# Mutational analysis of a nanobody designed against a Paenibacillus stalk domain-containing protein

The target was a stalk domain-containing protein from Paenibacillus.

Target sequence: MYNDKSLIYTHQPAFLGVNDLLYCPVKDLATALGAGISLKERQVVLSLKNKQTTVDLDSKDVLIQDGVVYVPVKAIVLKLGF

Starting nanobody, numbered sequentially along the chain: EVQLVESGGGLVQPGGSLRLSCAASGGTSSFNYMGWFRQAPGKEREFVAAILVTLGLTAYADSVKGRFTISADNSKNTAYLQMNSLKPEDTAVYYCAKQRSLYPRDWGQGTLVTVSS

Backbone model:
Amino acid sequence: MYNDKSLIYTHQPAFLGVNDLLYCPVKDLATALGAGISLKERQVVLSLKNKQTTVDLDSKDVLIQDGVVYVPVKAIVLKLGF
Amino acid sequence: EVQLVESGGGLVQPGGSLRLSCAASGGTSSFNYMGWFRQAPGKEREFVAAILVTLGLTAYADSVKGRFTISADNSKNTAYLQMNSLKPEDTAVYYCAKQRSLYPRDWGQGTLVTVSS
């Protein structure tokens, strides 16, 4: 489910990051997974059914480019049960 | 380093309104996250409201929901906090903060809000 059919590009494409990890805009990933997205203080919360994960905006695992928040795709999909 | 300047504080009667501004300057051309925090004398600094501009998301502390509204003008590197129906317990120094940095020095100097008869 991480193939190109699961990634919906709106403004920015997915890209390879450090150690060949795939990053994409967190909004696009949430849309592709059918996950809800919300903000809790300094964390972005992704939720799907009974599972959720948080992405700390101050974490080094988050990339911000031109105001777009990029997250590591594999780590997020695993935490949401894929 | 980014410098943050809060403004708009003052003395207001209960039920009144104030609009706070947080202008960012220095080495950044834009911001994505801006948060407002407050600290009353003798208390810990507490979260008030935040906006994540590119995602259109906002968050509020339960104590201010329905009374405070956060907004941003990214073209001016400025966030705003509209405070309505102010109560004496809203009295505090209000600070803005951008995305967390390694050092606490990315807080602004603060702007005092006093709600009193």
């Amino acid at each position: 489910m991480y193939n190109d059919k699961s990634l919906i590009y709106t403004h920015q494409p997915a890209f390879l990051g450090v150690n060949d990890l795939l990053y994409c805009p967190v909004k696009d990933l949430a849309t592709a997974l059918g996950a809800g997205i919300s903000l809790k203080e300094r964390q972005v919360v992704l939720s799907l059914k009974n599972k959720q994960t948080t992405v700390d905006l101050d974490s080094k695992d988050v990339l911000i480019q031109d105001g777009v928040v990029y997250v590591p795709v594999k780590a997020i999909v695993l935490k949401l049960g894929f | 380093e980014v410098q943050l300047v809060e403004s708009g504080g003052g003395l207001v009667q209960p039920g009144g309104s104030l609009r706070l501004s947080c202008a960012a300057s220095g080495g950044t051309s834009s911001f994505n996250y801006m948060g407002w925090f407050r600290q009353a004398p003798g208390k810990e600094r507490e979260f008030v409201a935040a906006i994540l501009v590119t995602l259109g998301l906002t968050a509020y502390a339960d104590s201010v929901k329905g009374r405070f509204t956060i907004s941003a003008d990214n073209s001016k590197n400025t966030a705003y906090l509209q405070m309505n129906s102010l109560k004496p317990e809203d009295t505090a120094v209000y600070y803005c903060a951008k995305q967390r940095s390694l050092y606490p020095r990315d807080w602004g100097q603060g702007t005092l809000v006093t709600v009193s008869s």

All structures and effects on binding were computational predictions rather than measurements.

## 1. L52→E

L52→E was predicted to make the binder bind the target worse. The CDR2 leucine had rested against target L39 and L57, whereas the variant could not be placed with confidence. A charged carboxylate was probably costly to bury between these hydrophobic side chains.

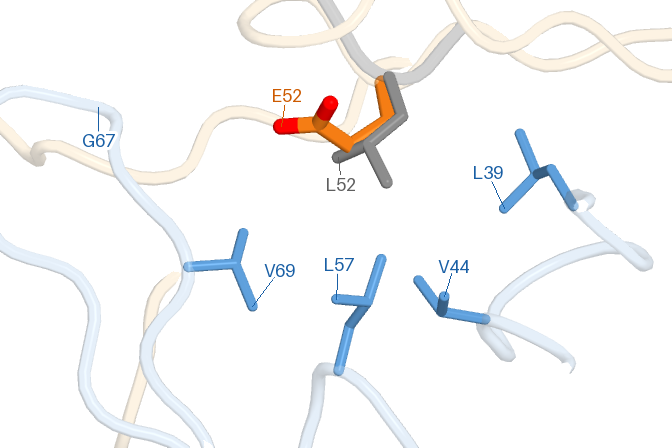
L52→E (old side chain gray, new orange) overlaid on the earlier pose, with target L39, V44, L57, G67 and V69 in blue. Here and below, any dashes link polar atoms that lie close in one sampled model; the text goes by what most predictions agree on, which may be fewer bonds.

## 2. L57→F

After L57→F, the binder was predicted to bind more loosely. Its own L57, in CDR2, had lain against the target strand at S38 and L39, but no reliable pose emerged with phenylalanine. Since both residues are hydrophobic, shape may have mattered here.

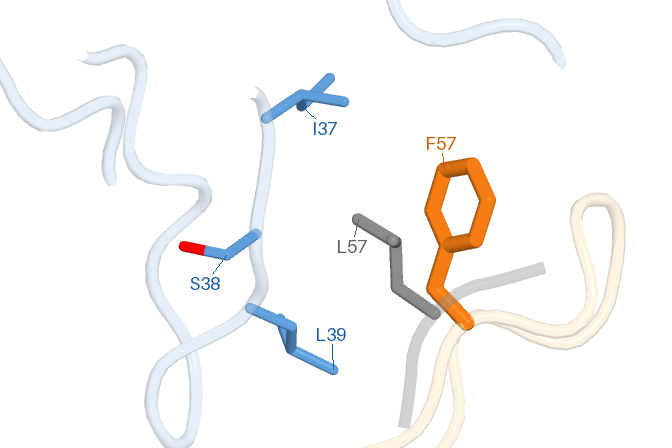
L57→F overlaid on the earlier pose, beside target I37, S38 and L39.

## 3. L55→T

For predicted binding, L55→T was detrimental. This CDR2 leucine had covered the target's helical residues V26 and K27, and the variant's placement was uncertain. Shorter and more polar, threonine probably offered less surface to the valine and the lysine's hydrocarbon stem.

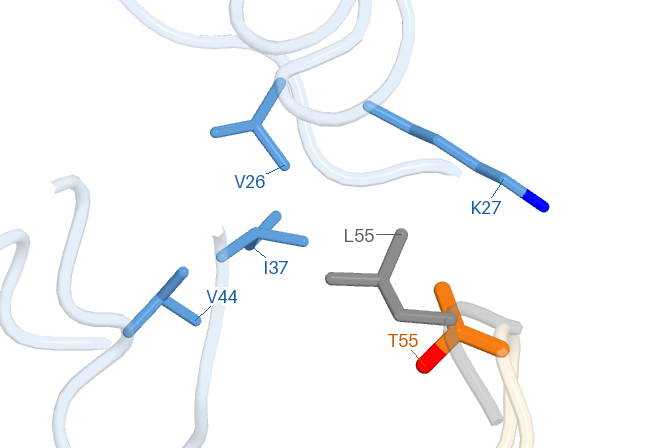
L55→T overlaid on the earlier pose, near target V26, K27, I37 and V44.

## 4. L57→H

The computed affinity of the L57→H variant came out behind the best design so far, still the starting nanobody. No dependable complex was obtained, suggesting that a flat, polar ring substituted poorly for leucine against target S38 and L39.

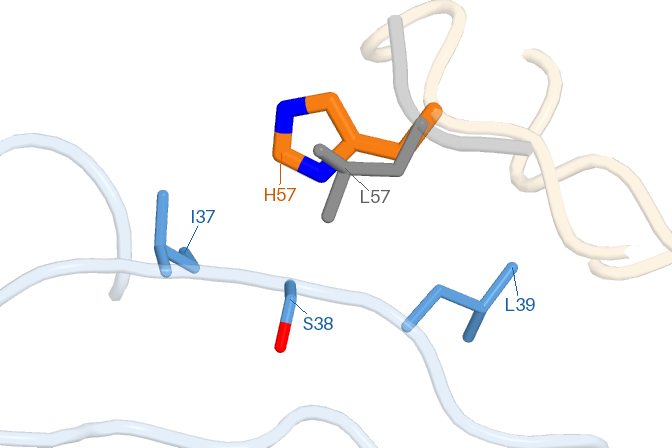
L57→H overlaid on the earlier pose, beside target I37, S38 and L39.

## 5. L57→Y/A59→W/R100→N

Introduced together, L57→Y/A59→W/R100→N were a predicted setback for binding. Binder L57 and A59 had both met target L39, while the backbone of R100, in CDR3, had hydrogen-bonded to target D58. The variant had no well-defined pose. The large rings may have crowded the strand, but no single mutation could be blamed.

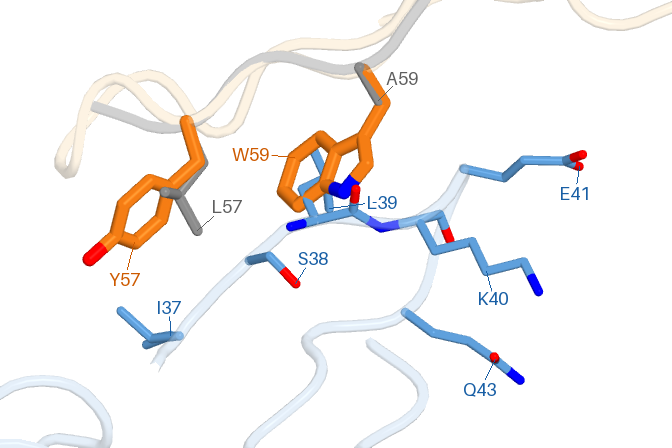
L57→Y/A59→W overlaid on the earlier pose, along target I37, S38, L39, K40, E41 and Q43.

## 6. L57→T

L57→T was expected to weaken binding. The model could not settle on a complex, so a smaller residue served no better than the rings. Threonine presumably lacked leucine's nonpolar reach toward target S38 and L39.

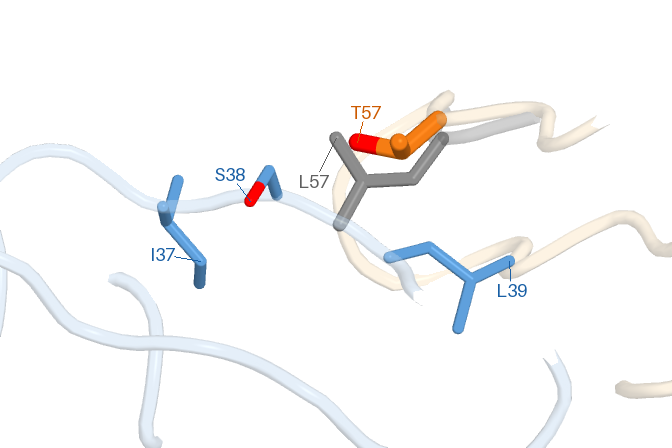
L57→T overlaid on the earlier pose, beside target I37, S38 and L39.

## 7. A50→N

After A50→N, the binder was predicted to hold the target less tightly. The CDR2 alanine had only grazed target L39 and E41, yet the variant's pose was unreliable. Such slight contacts did not explain the result, although the short amide may have lacked a hydrogen-bonding partner within reach.

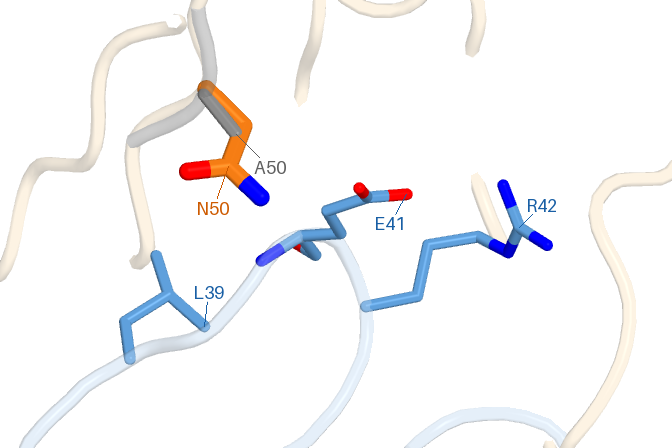
A50→N overlaid on the earlier pose, near target L39, E41 and R42.

## 8. Y33→I

In terms of modelled binding, Y33→I was detrimental. The CDR1 tyrosine had hydrogen-bonded to the backbone of target E41 and contacted E41, R42 and L57. The variant could not be positioned confidently, perhaps because nothing else in this design compensated for the missing ring and hydroxyl.

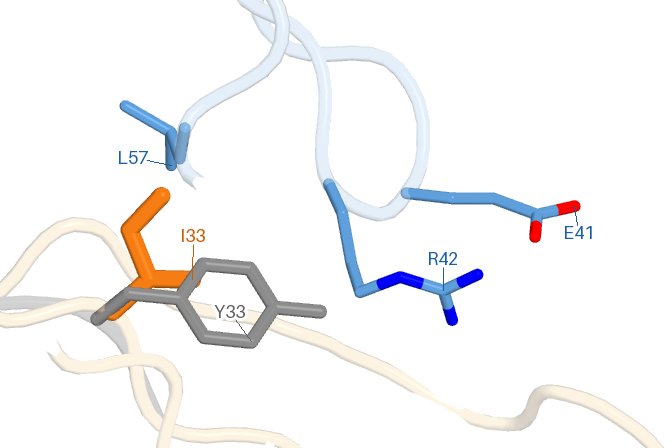
Y33→I overlaid on the earlier pose, facing target E41, R42 and L57.

## 9. Q99→D

The predicted affinity of the Q99→D variant came out ahead, making it the best design so far. The CDR3 glutamine had touched target L57 and hydrogen-bonded to its backbone, whereas the aspartate used its own backbone to bond with target R42. Binder S101 gained hydrogen bonds to target R42 and D58, and binder L102 met D58, while the backbone of binder R100 lost its bond to D58. The benefit plausibly came from this rearrangement of CDR3, aided by a negative charge near the target arginine.

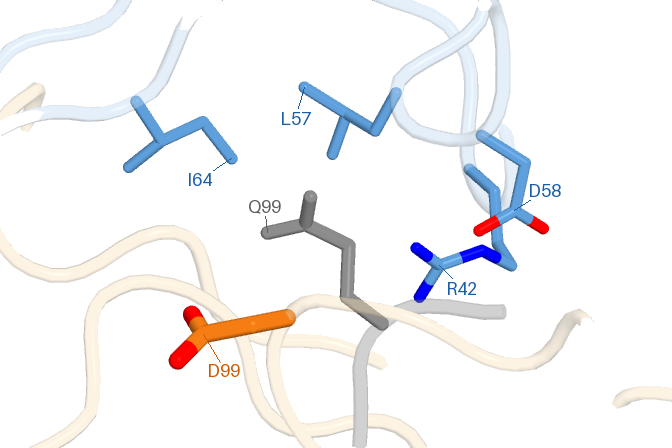
Q99→D with target R42, L57, D58 and I64.

## 10. T54→S

Introduced into the Q99→D binder, T54→S was predicted to be roughly neutral and was not retained. Serine preserved this CDR2 position's hydrogen bond to the backbone of target G67 but lost the packing against it. Threonine's methyl group therefore seemed to contribute little.

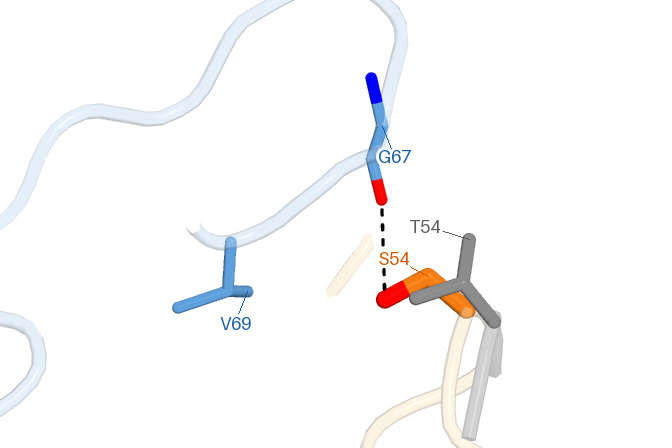
T54→S beside target G67 and V69.

## 11. R100→K

R100→K made no appreciable difference to computed binding, and arginine was kept. In the Q99→D design, it hydrogen-bonded to the backbone of target L57, D58, S59 and V62. Lysine maintained all but the bond to D58, suggesting that either long, positive side chain could satisfy this loop's carbonyls.

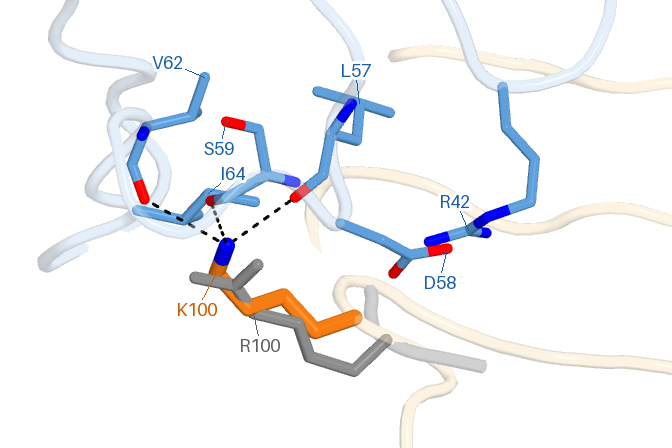
R100→K among target R42, L57, D58, S59, V62 and I64.

## 12. D99→Y

After D99→Y, the binder was expected to bind far more loosely. The aspartate's backbone had hydrogen-bonded to target R42, but tyrosine gave no credible pose. A bulky, uncharged ring probably disturbed the CDR3 arrangement that the small acid had supported.

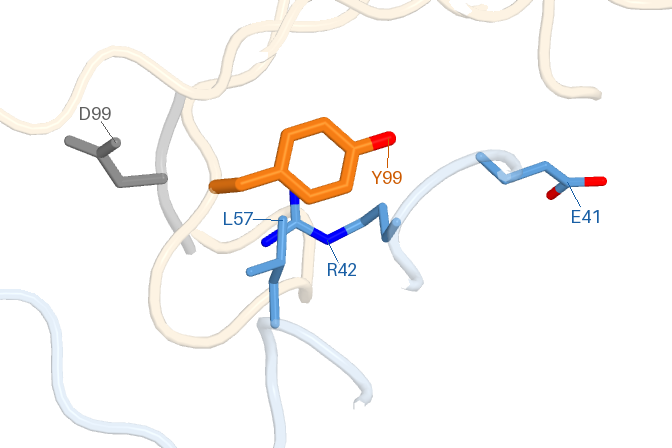
D99→Y overlaid on the earlier pose, near target E41, R42 and L57.

## 13. Y103→G

For predicted binding, Y103→G was beneficial, and it joined Q99→D in the best design so far. Neither residue made lasting contact with the target, so contacts did not explain the gain. Glycine may have let CDR3 adopt a more suitable conformation.

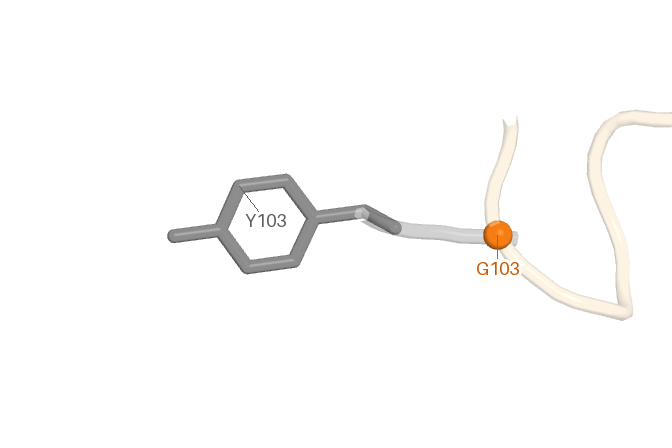
Y103→G, with no target residue close enough to be drawn.

## 14. Y33→V/A50→Q/T58→A

The modelled affinity of the Y33→V/A50→Q/T58→A variant came out ahead of the best design so far, and all three mutations were carried forward. Binder V33 gave up tyrosine's contacts with target E41, R42 and L57 and lay against I64 and G67 instead. Binder Q50, unlike the marginally involved alanine, pressed against target L39 and L57 and hydrogen-bonded to R42. Binder position 58 only brushed target L39, before and after.

Elsewhere, binder framework residues F37 and F47 gained contact with target R42. Binder L55 exchanged target V26 for I37, and binder T54 lost its hold on target G67. Given the setbacks with Y33→I and A50→N, the longer glutamine may have filled space vacated by tyrosine, although no mutation's contribution was isolated.

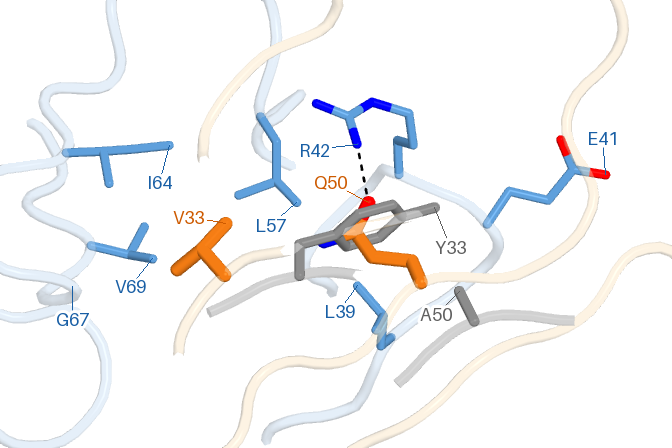
Y33→V/A50→Q with target L39, E41, R42, L57, I64, G67 and V69.

## 15. L102→Y

Introduced into this binder, L102→Y was a predicted setback and was discarded. The CDR3 leucine had no persistent target contact, and tyrosine merely skimmed target V18 and L63. Binder S101 traded its backbone bond to target D58 for a bond to the backbone of I64, while binder R100 lost its backbone partners at target S59 and V62. Binder R105 formed a salt bridge with target D58 but approached the like-charged R42. These mixed changes did not clearly explain the decline.

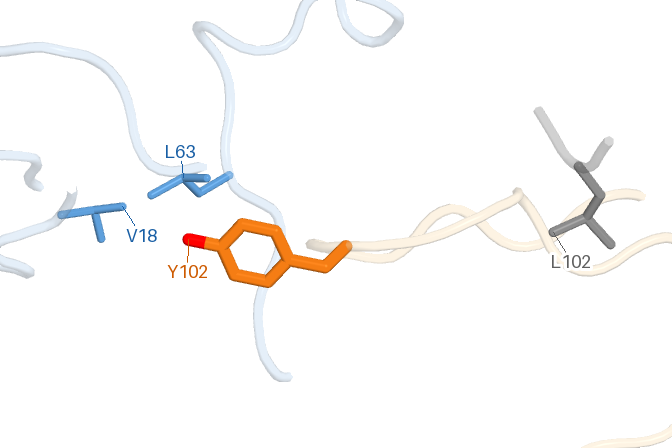
L102→Y near target V18 and L63, with the old binder overlaid on the new pose.

## 16. P104→A

P104→A was predicted to make the binder bind better, giving a new best design so far. Neither residue at this CDR3 position touched the target consistently. However, binder D99 exchanged its contact with target I64 for a salt bridge to R42, and binder V33 gained contact with target L57 and V69. Binder R100 lost its bonds to the backbone of target S59 and V62. Removing proline's backbone constraint may have allowed the loop to settle more favorably.

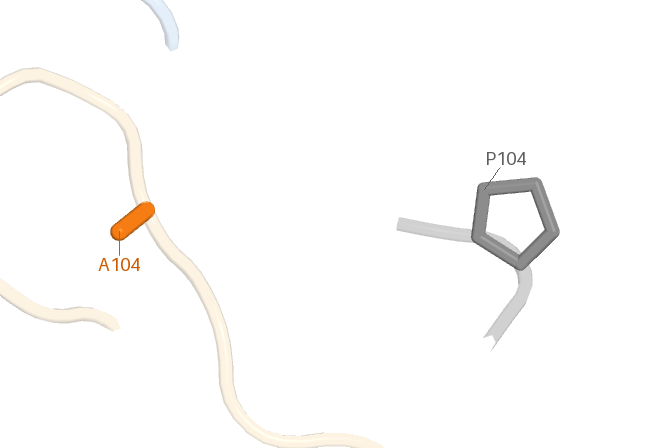
P104→A, with the old binder overlaid on the new pose and no target residue close enough to be drawn.

## 17. L57→V/G103→P/R105→L

After L57→V/G103→P/R105→L, the binder was predicted to bind far more weakly, and its placement was uncertain. Binder L57 had by now spanned target I37, S38 and L39. Binder G103 had shared a main-chain hydrogen bond with target S59, and binder R105 had paired with target D58 despite lying near R42. Valine's shorter reach, proline's rigid backbone and the lost salt bridge could each have contributed.

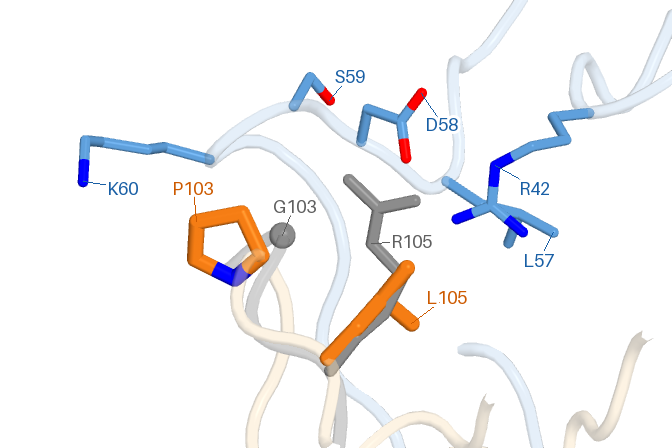
G103→P/R105→L overlaid on the earlier pose, near target R42, L57, D58, S59 and K60.

## 18. L57→W

For computed binding, L57→W was strongly detrimental. No convincing complex formed in the model, and tryptophan was probably too bulky to lie as leucine had along target I37, S38 and L39.

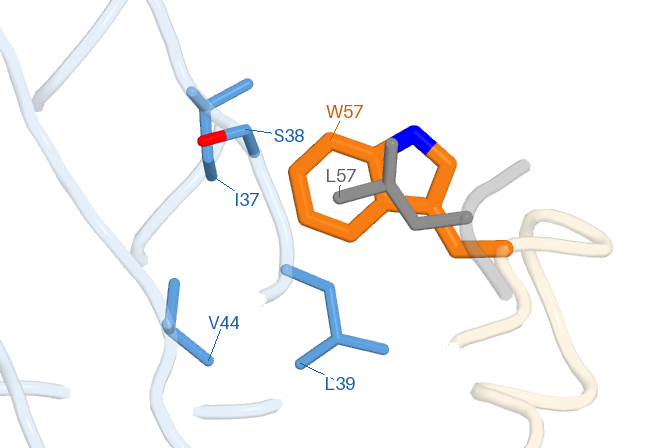
L57→W overlaid on the earlier pose, beside target I37, S38, L39 and V44.

## 19. L57→Q

The predicted affinity of the L57→Q variant came out far behind the best design so far, with no trustworthy pose. Glutamine is close to leucine in size, so its polar amide was probably a poor match for target I37 and L39.

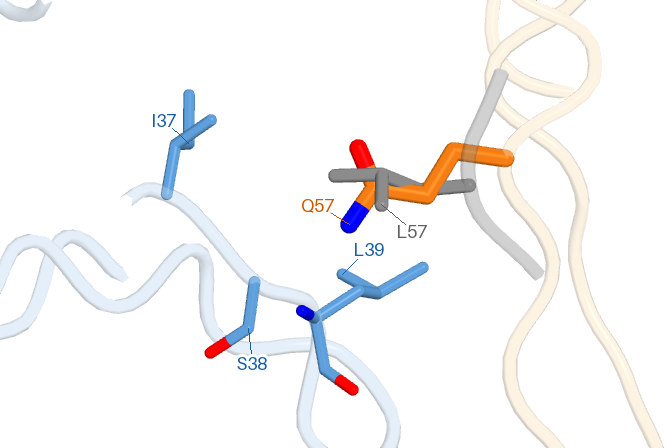
L57→Q overlaid on the earlier pose, beside target I37, S38 and L39.

## The final design and the target's preferences

The best design overall came from step 16 and carried Y33→V/A50→Q/T58→A/Q99→D/Y103→G/P104→A. Its interface was modelled with confidence, and its predicted binding was far better than that of the starting nanobody.

Final sequence: EVQLVESGGGLVQPGGSLRLSCAASGGTSSFNVMGWFRQAPGKEREFVAQILVTLGLAAYADSVKGRFTISADNSKNTAYLQMNSLKPEDTAVYYCAKDRSLGARDWGQGTLVTVSS

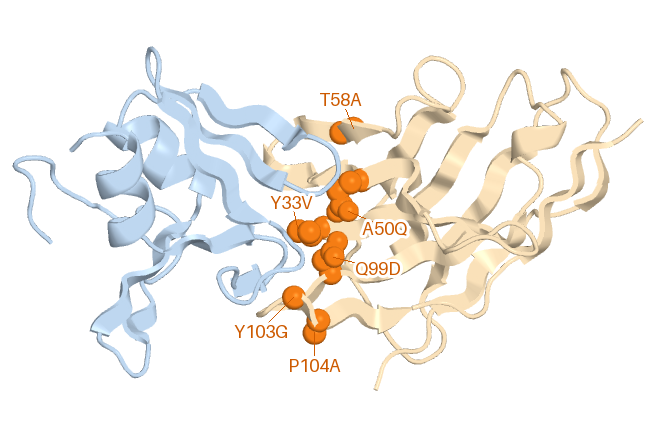
The final complex, with the target pale blue, the binder pale orange and side chains that differ from the start as orange spheres.

The predictions favored hydrophobic CDR2 side chains against the target strand from I37 to L39, with leucines at binder positions 52, 55 and 57. Position 57 appeared especially selective, since every variant bearing an aromatic, polar or smaller replacement fared worse. Either threonine or serine at binder position 54 could supply a hydrogen bond to target G67.

Around target R42, they favored a binder offering aspartate at 99 for a salt bridge, glutamine at 50 for a hydrogen bond, and framework F37 and F47 for packing. Binder V33 covered target L57, I64 and V69, but V33 and Q50 were supported only together, alongside A58.

Along the target stretch from D58 to I64, they favored an adaptable CDR3, with glycine at 103 and alanine at 104. In the final model, binder S101, L102 and G103 bonded to the target backbone, and binder R105 paired with target D58. The predictions argued against charged or polar replacements for the CDR2 leucines, tyrosine at binder positions 99 and 102 and, less certainly, proline at 103 or 104.